Scientist: The target is Internalin-A from Moraxella equi: MLFLNENEIQDFSALANLTQLTTLWLCHNQIQDISALANLTQLTKLDLSDNDIQDISILANLKQLTRLYFWKNQIQEISVLVNLINLEDLDLRDNPINPQDIEWLRQQLPNCYIYF

The starting nanobody, numbered sequentially along its chain, is: QVQLQESGGGSVQAGGSLRLSCVASGSIFNIRLTDWYRQAPGKQRELVAGIYAWGSTFYGDFVKGRFTISRDNAKNTVYLQMDSLKPEDTAVYYCAAFKGLPGGLIAEYWGHGTQVTVSS

This is the structural model for those sequences.
Amino acid sequence: MLFLNENEIQDFSALANLTQLTTLWLCHNQIQDISALANLTQLTKLDLSDNDIQDISILANLKQLTRLYFWKNQIQEISVLVNLINLEDLDLRDNPINPQDIEWLRQQLPNCYIYF
Amino acid sequence: QVQLQESGGGSVQAGGSLRLSCVASGSIFNIRLTDWYRQAPGKQRELVAGIYAWGSTFYGDFVKGRFTISRDNAKNTVYLQMDSLKPEDTAVYYCAAFKGLPGGLIAEYWGHGTQVTVSS
Repeated sequence: MLFLNENEIQDFSALANLTQLTTLWLCHNQIQDISALANLTQLTKLDLSDNDIQDISILANLKQLTRLYFWKNQIQEISVLVNLINLEDLDLRDNPINPQDIEWLRQQLPNCYIYF
Repeated sequence: QVQLQESGGGSVQAGGSLRLSCVASGSIFNIRLTDWYRQAPGKQRELVAGIYAWGSTFYGDFVKGRFTISRDNAKNTVYLQMDSLKPEDTAVYYCAAFKGLPGGLIAEYWGHGTQVTVSS
């Protein structure tokens, strides 16, 4: 478990080798690029709320996620999230997402509670 | 049906403190998220704070460490401790609960609100 909230972080590449992490809290930072998460495949809980993230395509690798928080980011494209079949809770509020794409995602992940 | 009742609002001088309470009753099984929102006259409603059933919390940008959300599960109550209050915090504060339903659906329930007035 690692808490790095409210730290003005833009680049967290130093964390890329902590492959045993199961919980990562990075909310209230200035993150745009999340490619450093690519190898953190044991993550089950990830909070990236209140950052500047647009591209979430790397999340396709993080199939163990059960709780994912993206409140208040710049995300538009969410199709990658269908790969996260273990999601139980997903917070996408305050992102520029088409509501029809949210409805589509609910149909793909019927056991996931999506906050929009 | 979930019923939410806010309390603890009132008038306070700038720099003062208030603690808001949101008591949930009724069919409260599987409430997964409880939020506080506020709305000042002529403004859009804005998120103040939220707490998930598993304990994770989050806050709106304007809070800047002045408010703390917490929960007492034995009383089915979510609290908002508001410190260092400013006239800009004057608003009606609403509690909202998000209950999980079969098939991944979410039902939203809202309280009636409690007035907070901060005088300079």

Colleague: Every structure and outcome here is a computed prediction, with no binding measurements behind it.

Scientist: Is R32K, in the binder's CDR1, predicted to help or hurt binding?

Colleague: It hurts. Arg32 forms a salt bridge with the target's Asp89 and rests against its Tyr113, despite the like-charged target Arg67 nearby. With lysine, the binder cannot be placed reliably. Charge alone seems insufficient, so arginine's flat guanidinium group may matter.

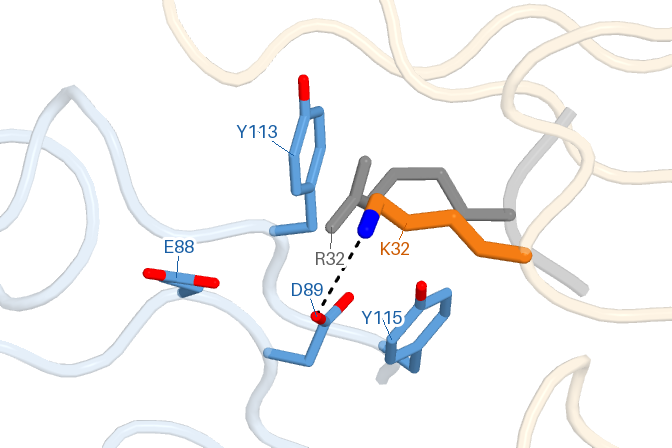
R32K, with the old side chain gray, the new one orange and target residues, including Asp89 and Tyr113, blue. The close-ups each come from a single predicted structure, whose polar contacts are dashed; the text counts only contacts that most of the models share.

Scientist: Does G100M, in CDR3, enhance predicted binding?

Colleague: No, it diminishes it. Gly100 only grazes the target's Tyr113, and methionine leaves the binding arrangement uncertain. There may be little room for a side chain.

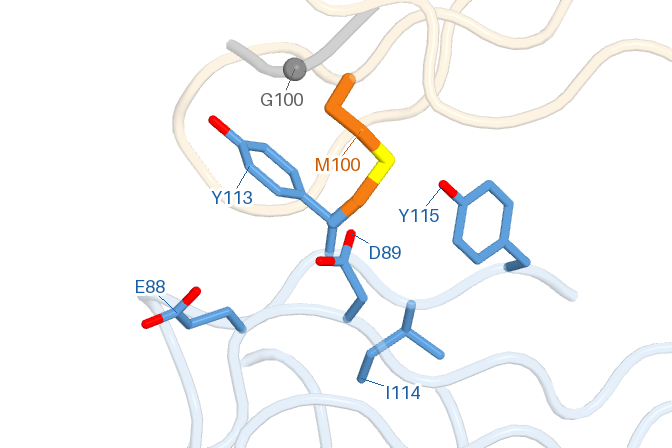
G100M with target Asp89, Tyr113 and Tyr115.

Scientist: I need predicted binding at least as good as the current lead's. Does G100F clear that bar?

Colleague: No, it falls short. A ring could in principle stack on the target's Tyr113, but no dependable complex emerges. Both bulky replacements suggest that the loop needs glycine's small size or backbone freedom.

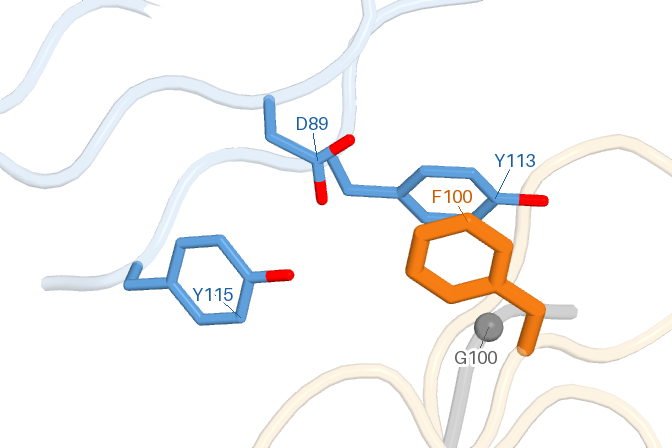
G100F laid onto the earlier design's pose, with target Tyr113 and Tyr115.

Scientist: Is Y52W, in CDR2, expected to bind less well than the current lead?

Colleague: Yes, less well. Tyr52 lies against the target's Tyr69 and Tyr115 and hydrogen-bonds to its Asp91. Tryptophan gives no trustworthy placement, perhaps because its double ring is too large.

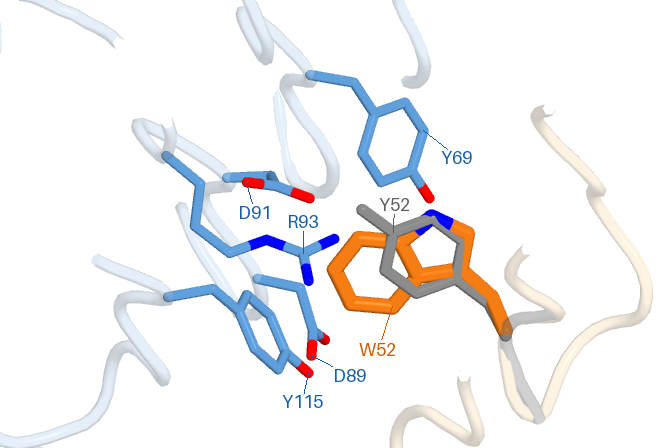
Y52W laid onto the earlier design's pose, with target Tyr69, Asp91 and Tyr115.

Scientist: Good or bad for predicted binding: Y52E?

Colleague: Bad, and again the complex is uncertain. Glutamate removes the ring that meets the two target tyrosines and would bring a negative charge near the target's Asp91. Either could contribute.

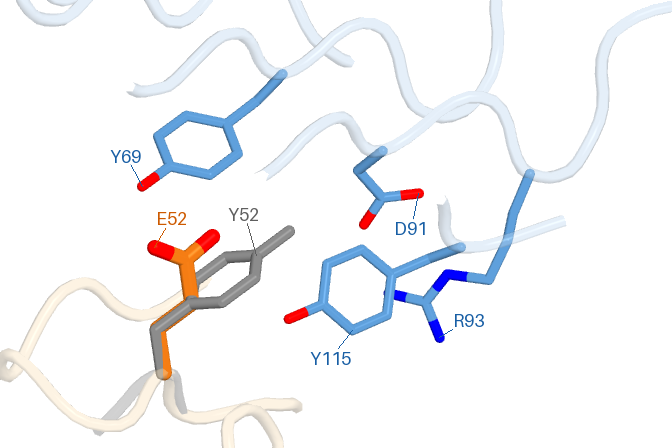
Y52E laid onto the earlier design's pose, with target Tyr69, Asp91 and Arg93.

Scientist: Does F58H, also in CDR2, represent a predicted improvement?

Colleague: Yes, and it becomes the current lead. Phe58 sits against the target's Trp71 and Arg93. Histidine keeps the Trp71 contact and hydrogen-bonds to Arg93, so a ring with polar atoms seems to suit this mixed aromatic and charged patch.

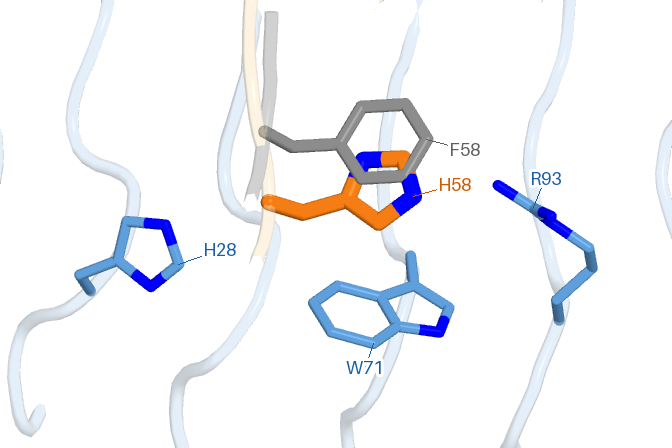
F58H with target Trp71 and Arg93.

Scientist: Next door, does Y59F help or hurt in the prediction?

Colleague: Neither, so Tyr59 stays. It only brushes the target's His28 and Trp71. Phe59 hydrogen-bonds to His28 through its backbone, which needs no particular side chain, and the hydroxyl appears dispensable.

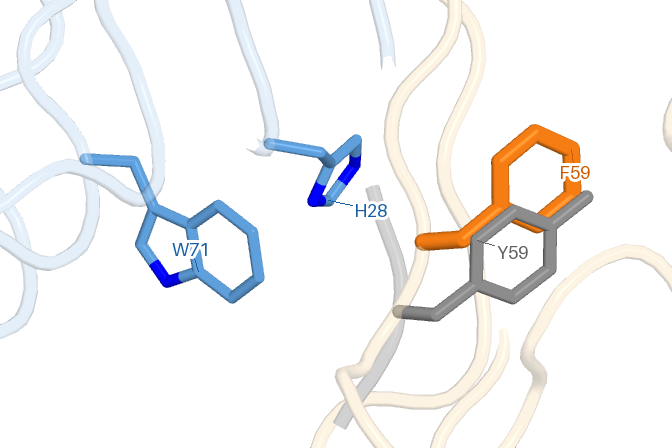
Y59F with target His28 and Trp71.

Scientist: Is modelled binding enhanced by D35S, in CDR1?

Colleague: No, diminished. Asp35 makes a salt bridge with the target's Arg93, which the short, neutral serine hardly reaches. The binder's Phe98 gains contact with target Tyr115, and its Arg32 no longer sits close to target Arg67, but these apparently do not compensate.

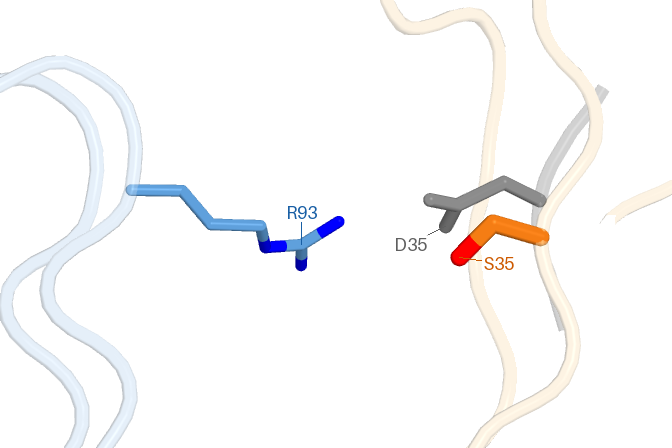
D35S with target Arg93.

Scientist: Is S56T, in CDR2, expected to at least match the current lead?

Colleague: Yes, it surpasses it and is carried forward. Ser56 hydrogen-bonds to the target's Asp47, whereas threonine, with its extra methyl, leans on the target's Tyr69. The binder's His58 trades its Arg93 hydrogen bond for one to Asp47 and also meets Tyr69, while its Tyr52 regains contact with target Tyr115. The benefit may come from this closer fit across CDR2.

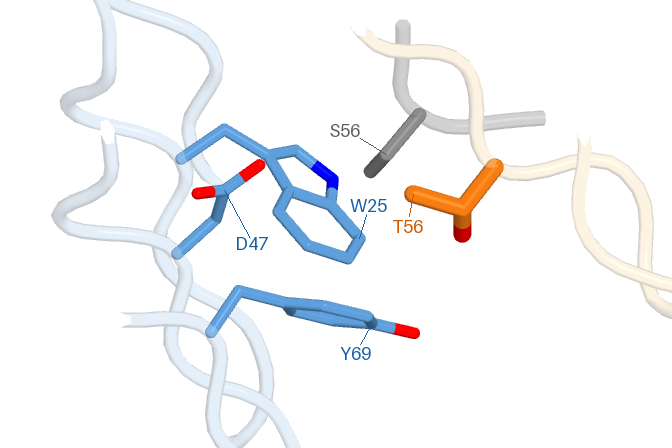
S56T with target Trp25, Asp47 and Tyr69.

Scientist: Does D35N bind less well in the prediction?

Colleague: Yes, far less well, with no convincing placement on the target. Asparagine has nearly aspartate's shape but cannot form the salt bridge with target Arg93. Together with the serine result, that points to a need for negative charge.

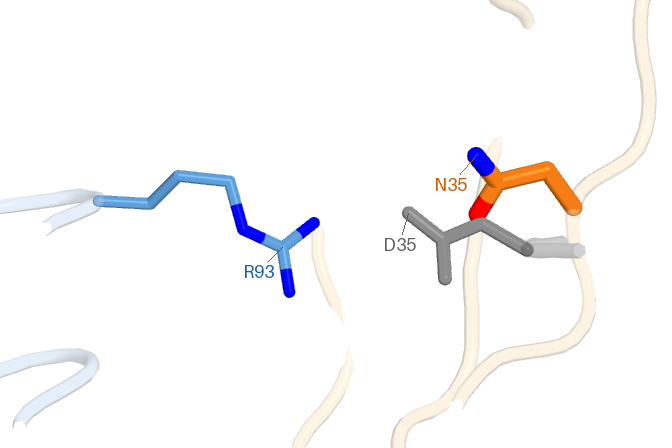
D35N with target Arg93.

Scientist: Good or bad for expected binding: R32H?

Colleague: Very bad, and the binder's position becomes uncertain. Histidine is shorter than arginine and mostly neutral, so it probably cannot pair with the target's Asp89 while covering its Tyr113.

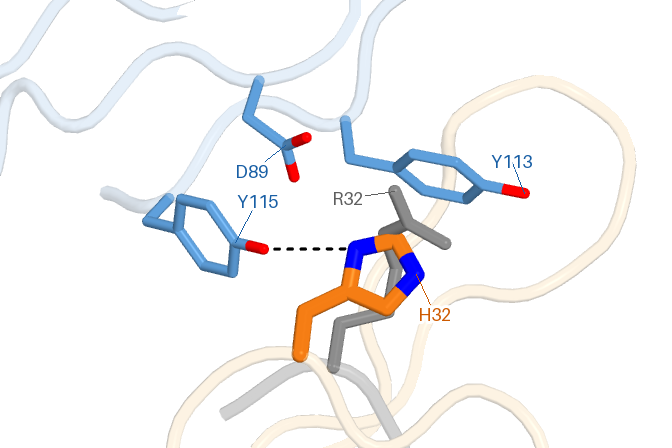
R32H with target Asp89, Tyr113 and Tyr115.

Scientist: Is the reversion H58F a predicted improvement, now that Thr56 is present?

Colleague: No, a regression. His58 hydrogen-bonds to the target's Asp47 and touches its Tyr69 and Trp71. Phenylalanine returns to Trp71 and Arg93, with no way to make that hydrogen bond. Histidine is thus preferred with either residue at binder position 56.

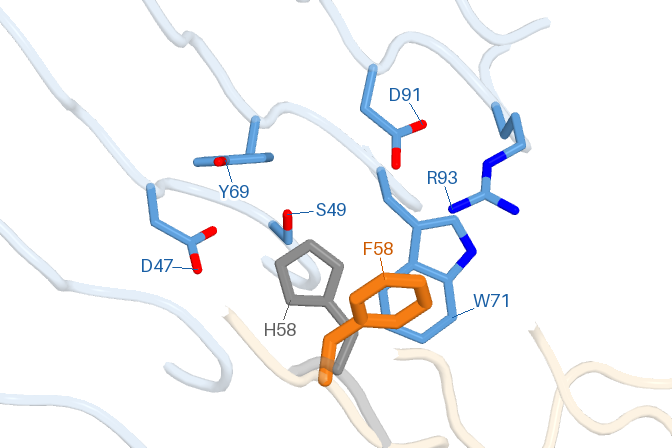
H58F with target Asp47, Tyr69, Trp71 and Arg93.

Scientist: Would Y52F help or hurt modelled binding?

Colleague: It helps, giving a new lead. Phe52 keeps the contacts with target Tyr69 and Tyr115, and rests against Asp91 instead of hydrogen-bonding to it. The binder's Thr56 gains a hydrogen bond to Tyr69, while its framework Tyr37 loses one to target Arg93. The ring seems to be what counts, though the contacts do not fully explain the gain.

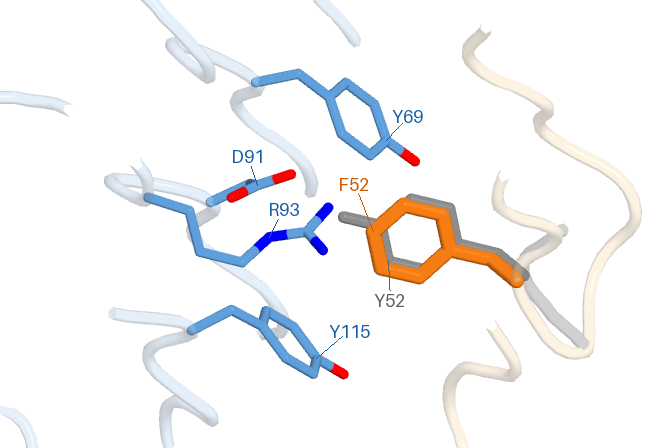
Y52F with target Tyr69, Asp91 and Tyr115.

Scientist: Does F29S/F52R/H58A, spanning CDR1 and CDR2, enhance predicted binding?

Colleague: No, it diminishes it greatly. Binder position 29 makes no lasting contact before or after. Arg52 forms salt bridges with the target's Asp47 and Asp91 and keeps Tyr69, but loses Tyr115 and approaches the positive Arg93. Ala58 retains only target Trp71.

Despite some new packing elsewhere, the binder's Thr56 lets go of Tyr69, and its Asn30 loses a hydrogen bond to target Tyr113. No single mutation can be blamed, but added salt bridges evidently do not guarantee a better design.

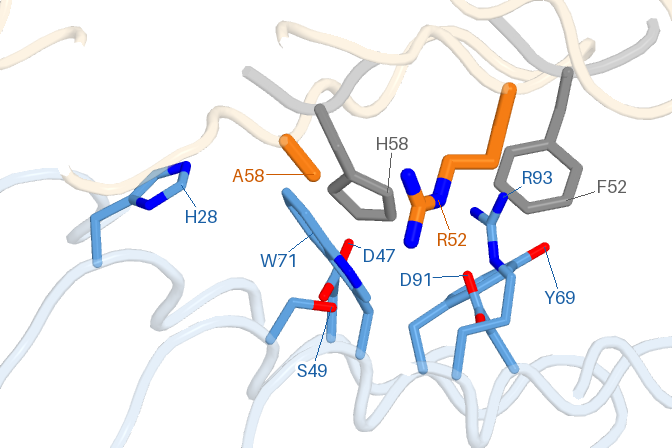
F52R/H58A with target Asp47, Tyr69, Trp71, Asp91 and Arg93.

Scientist: Does F52M at least equal the current lead's predicted binding?

Colleague: No, it falls far short. Methionine keeps target Tyr69 but loses Asp91 and Tyr115. The binder's Thr56 also loses Tyr69, although its Tyr37 recovers the hydrogen bond to target Arg93. A flexible hydrophobic chain seems a poor substitute for a flat six-membered ring.

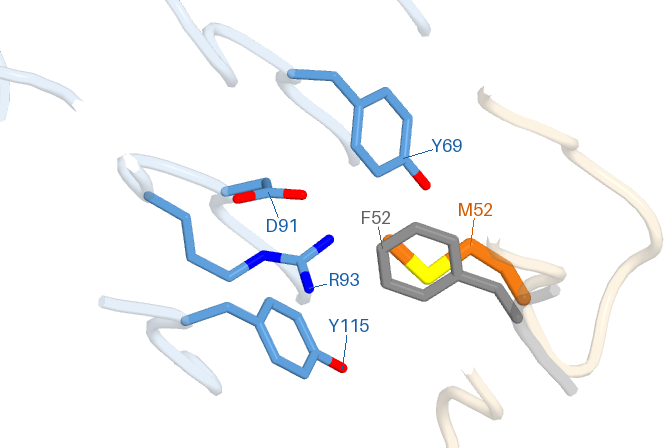
F52M with target Tyr69, Asp91 and Tyr115.

Scientist: Is H58R expected to bind less well than the current lead?

Colleague: Yes, much less well, and no reliable complex forms. Arginine might pair with the target's Asp47, but it is probably too long for histidine's place against Tyr69 and Trp71, and could be repelled by the target's Arg93.

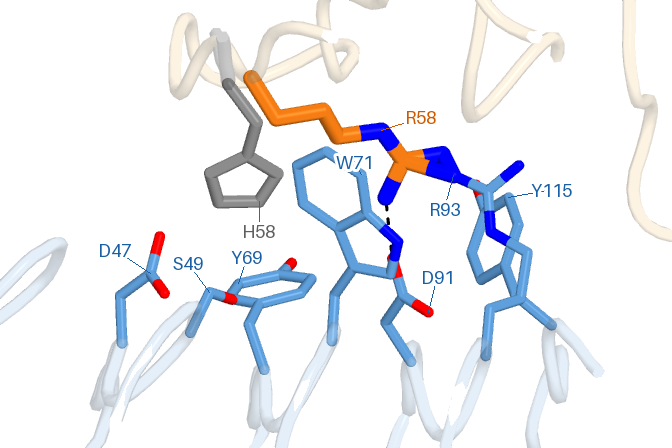
H58R with target Asp47, Tyr69, Trp71 and Arg93.

Scientist: Good or bad in the prediction: R32Y?

Colleague: Very bad, with the binder's placement in doubt. Tyrosine could lie against the target's Tyr113 but cannot replace the salt bridge to its Asp89. With the lysine and histidine results, this suggests that the site needs both arginine's charge and its shape.

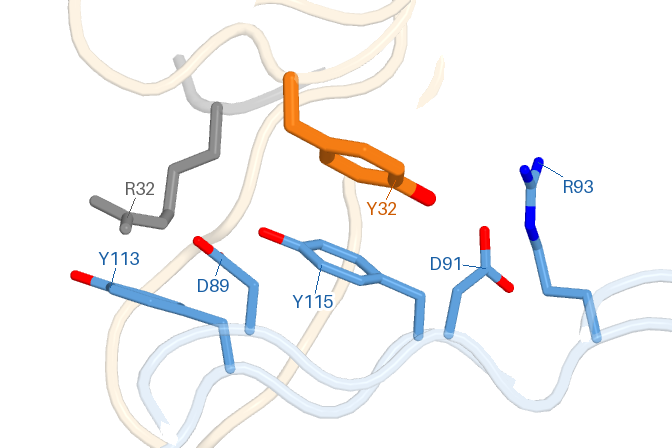
R32Y with target Asp89, Tyr113 and Tyr115.

Scientist: Does F29D/L105R/E108I, in CDR1 and CDR3, improve predicted binding?

Colleague: Yes, and it becomes the current lead. Leu105 only skims the target's Tyr113, while Arg105 forms a salt bridge with the target's helical Glu103, albeit near its positive Arg106. The binder's Arg32 also gains contact with target Tyr115. Binder positions 29 and 108 make no persistent contact before or after. The new salt bridge is a plausible cause, but the credit belongs to the three mutations together.

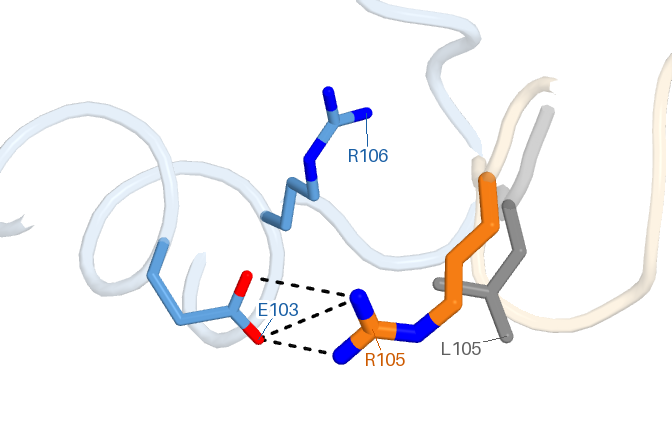
L105R with target Glu103 and Arg106.

Scientist: Which design is best overall?

Colleague: That one, carrying F29D/Y52F/S56T/F58H/L105R/E108I. Its interface is modelled with confidence, and it is predicted to bind far better than the starting nanobody.

Its sequence is: QVQLQESGGGSVQAGGSLRLSCVASGSIDNIRLTDWYRQAPGKQRELVAGIFAWGTTHYGDFVKGRFTISRDNAKNTVYLQMDSLKPEDTAVYYCAAFKGLPGGRIAIYWGHGTQVTVSS

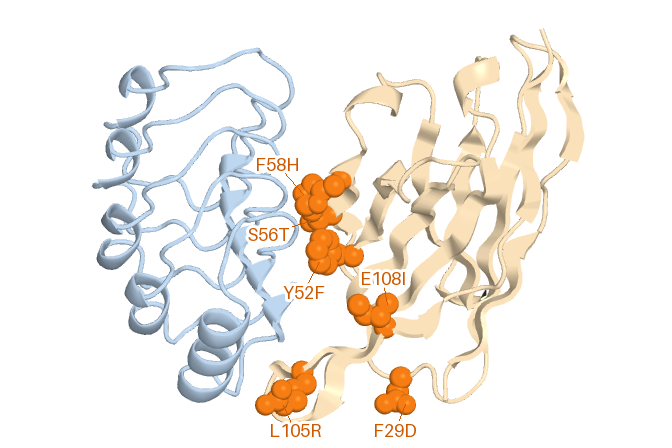
The final complex, with the target pale blue, the binder pale orange and side chains that differ from the start as orange spheres.

Scientist: What does this target want from a binder?

Colleague: The predictions favor close packing on the aromatic residues of its strands, flanked by matched charges. In CDR1, they favor Arg32 against the target's Asp89, Tyr113 and Tyr115, and negative Asp35 opposite its Arg93. In CDR2, they favor Phe52 across the target's Tyr69 and Tyr115, Thr56 against its Trp25 and Tyr69, and the compact, polar ring of His58, which meets its Trp71 and hydrogen-bonds to its Asp47 and Ser49.

Arg105 opposite target Glu103 is promising, though supported only in combination. The binder's Asn30, Leu33, Leu47, Trp54, Asp61, Phe98, Gly104 and Ile106 also make contacts, but their preferences are untested.

On the binder, the predictions argue against replacing Arg32, even with lysine, neutralizing Asp35, or adding bulk at Gly100. They also disfavor oversized, flexible or charged side chains at position 52, and phenylalanine or arginine at position 58.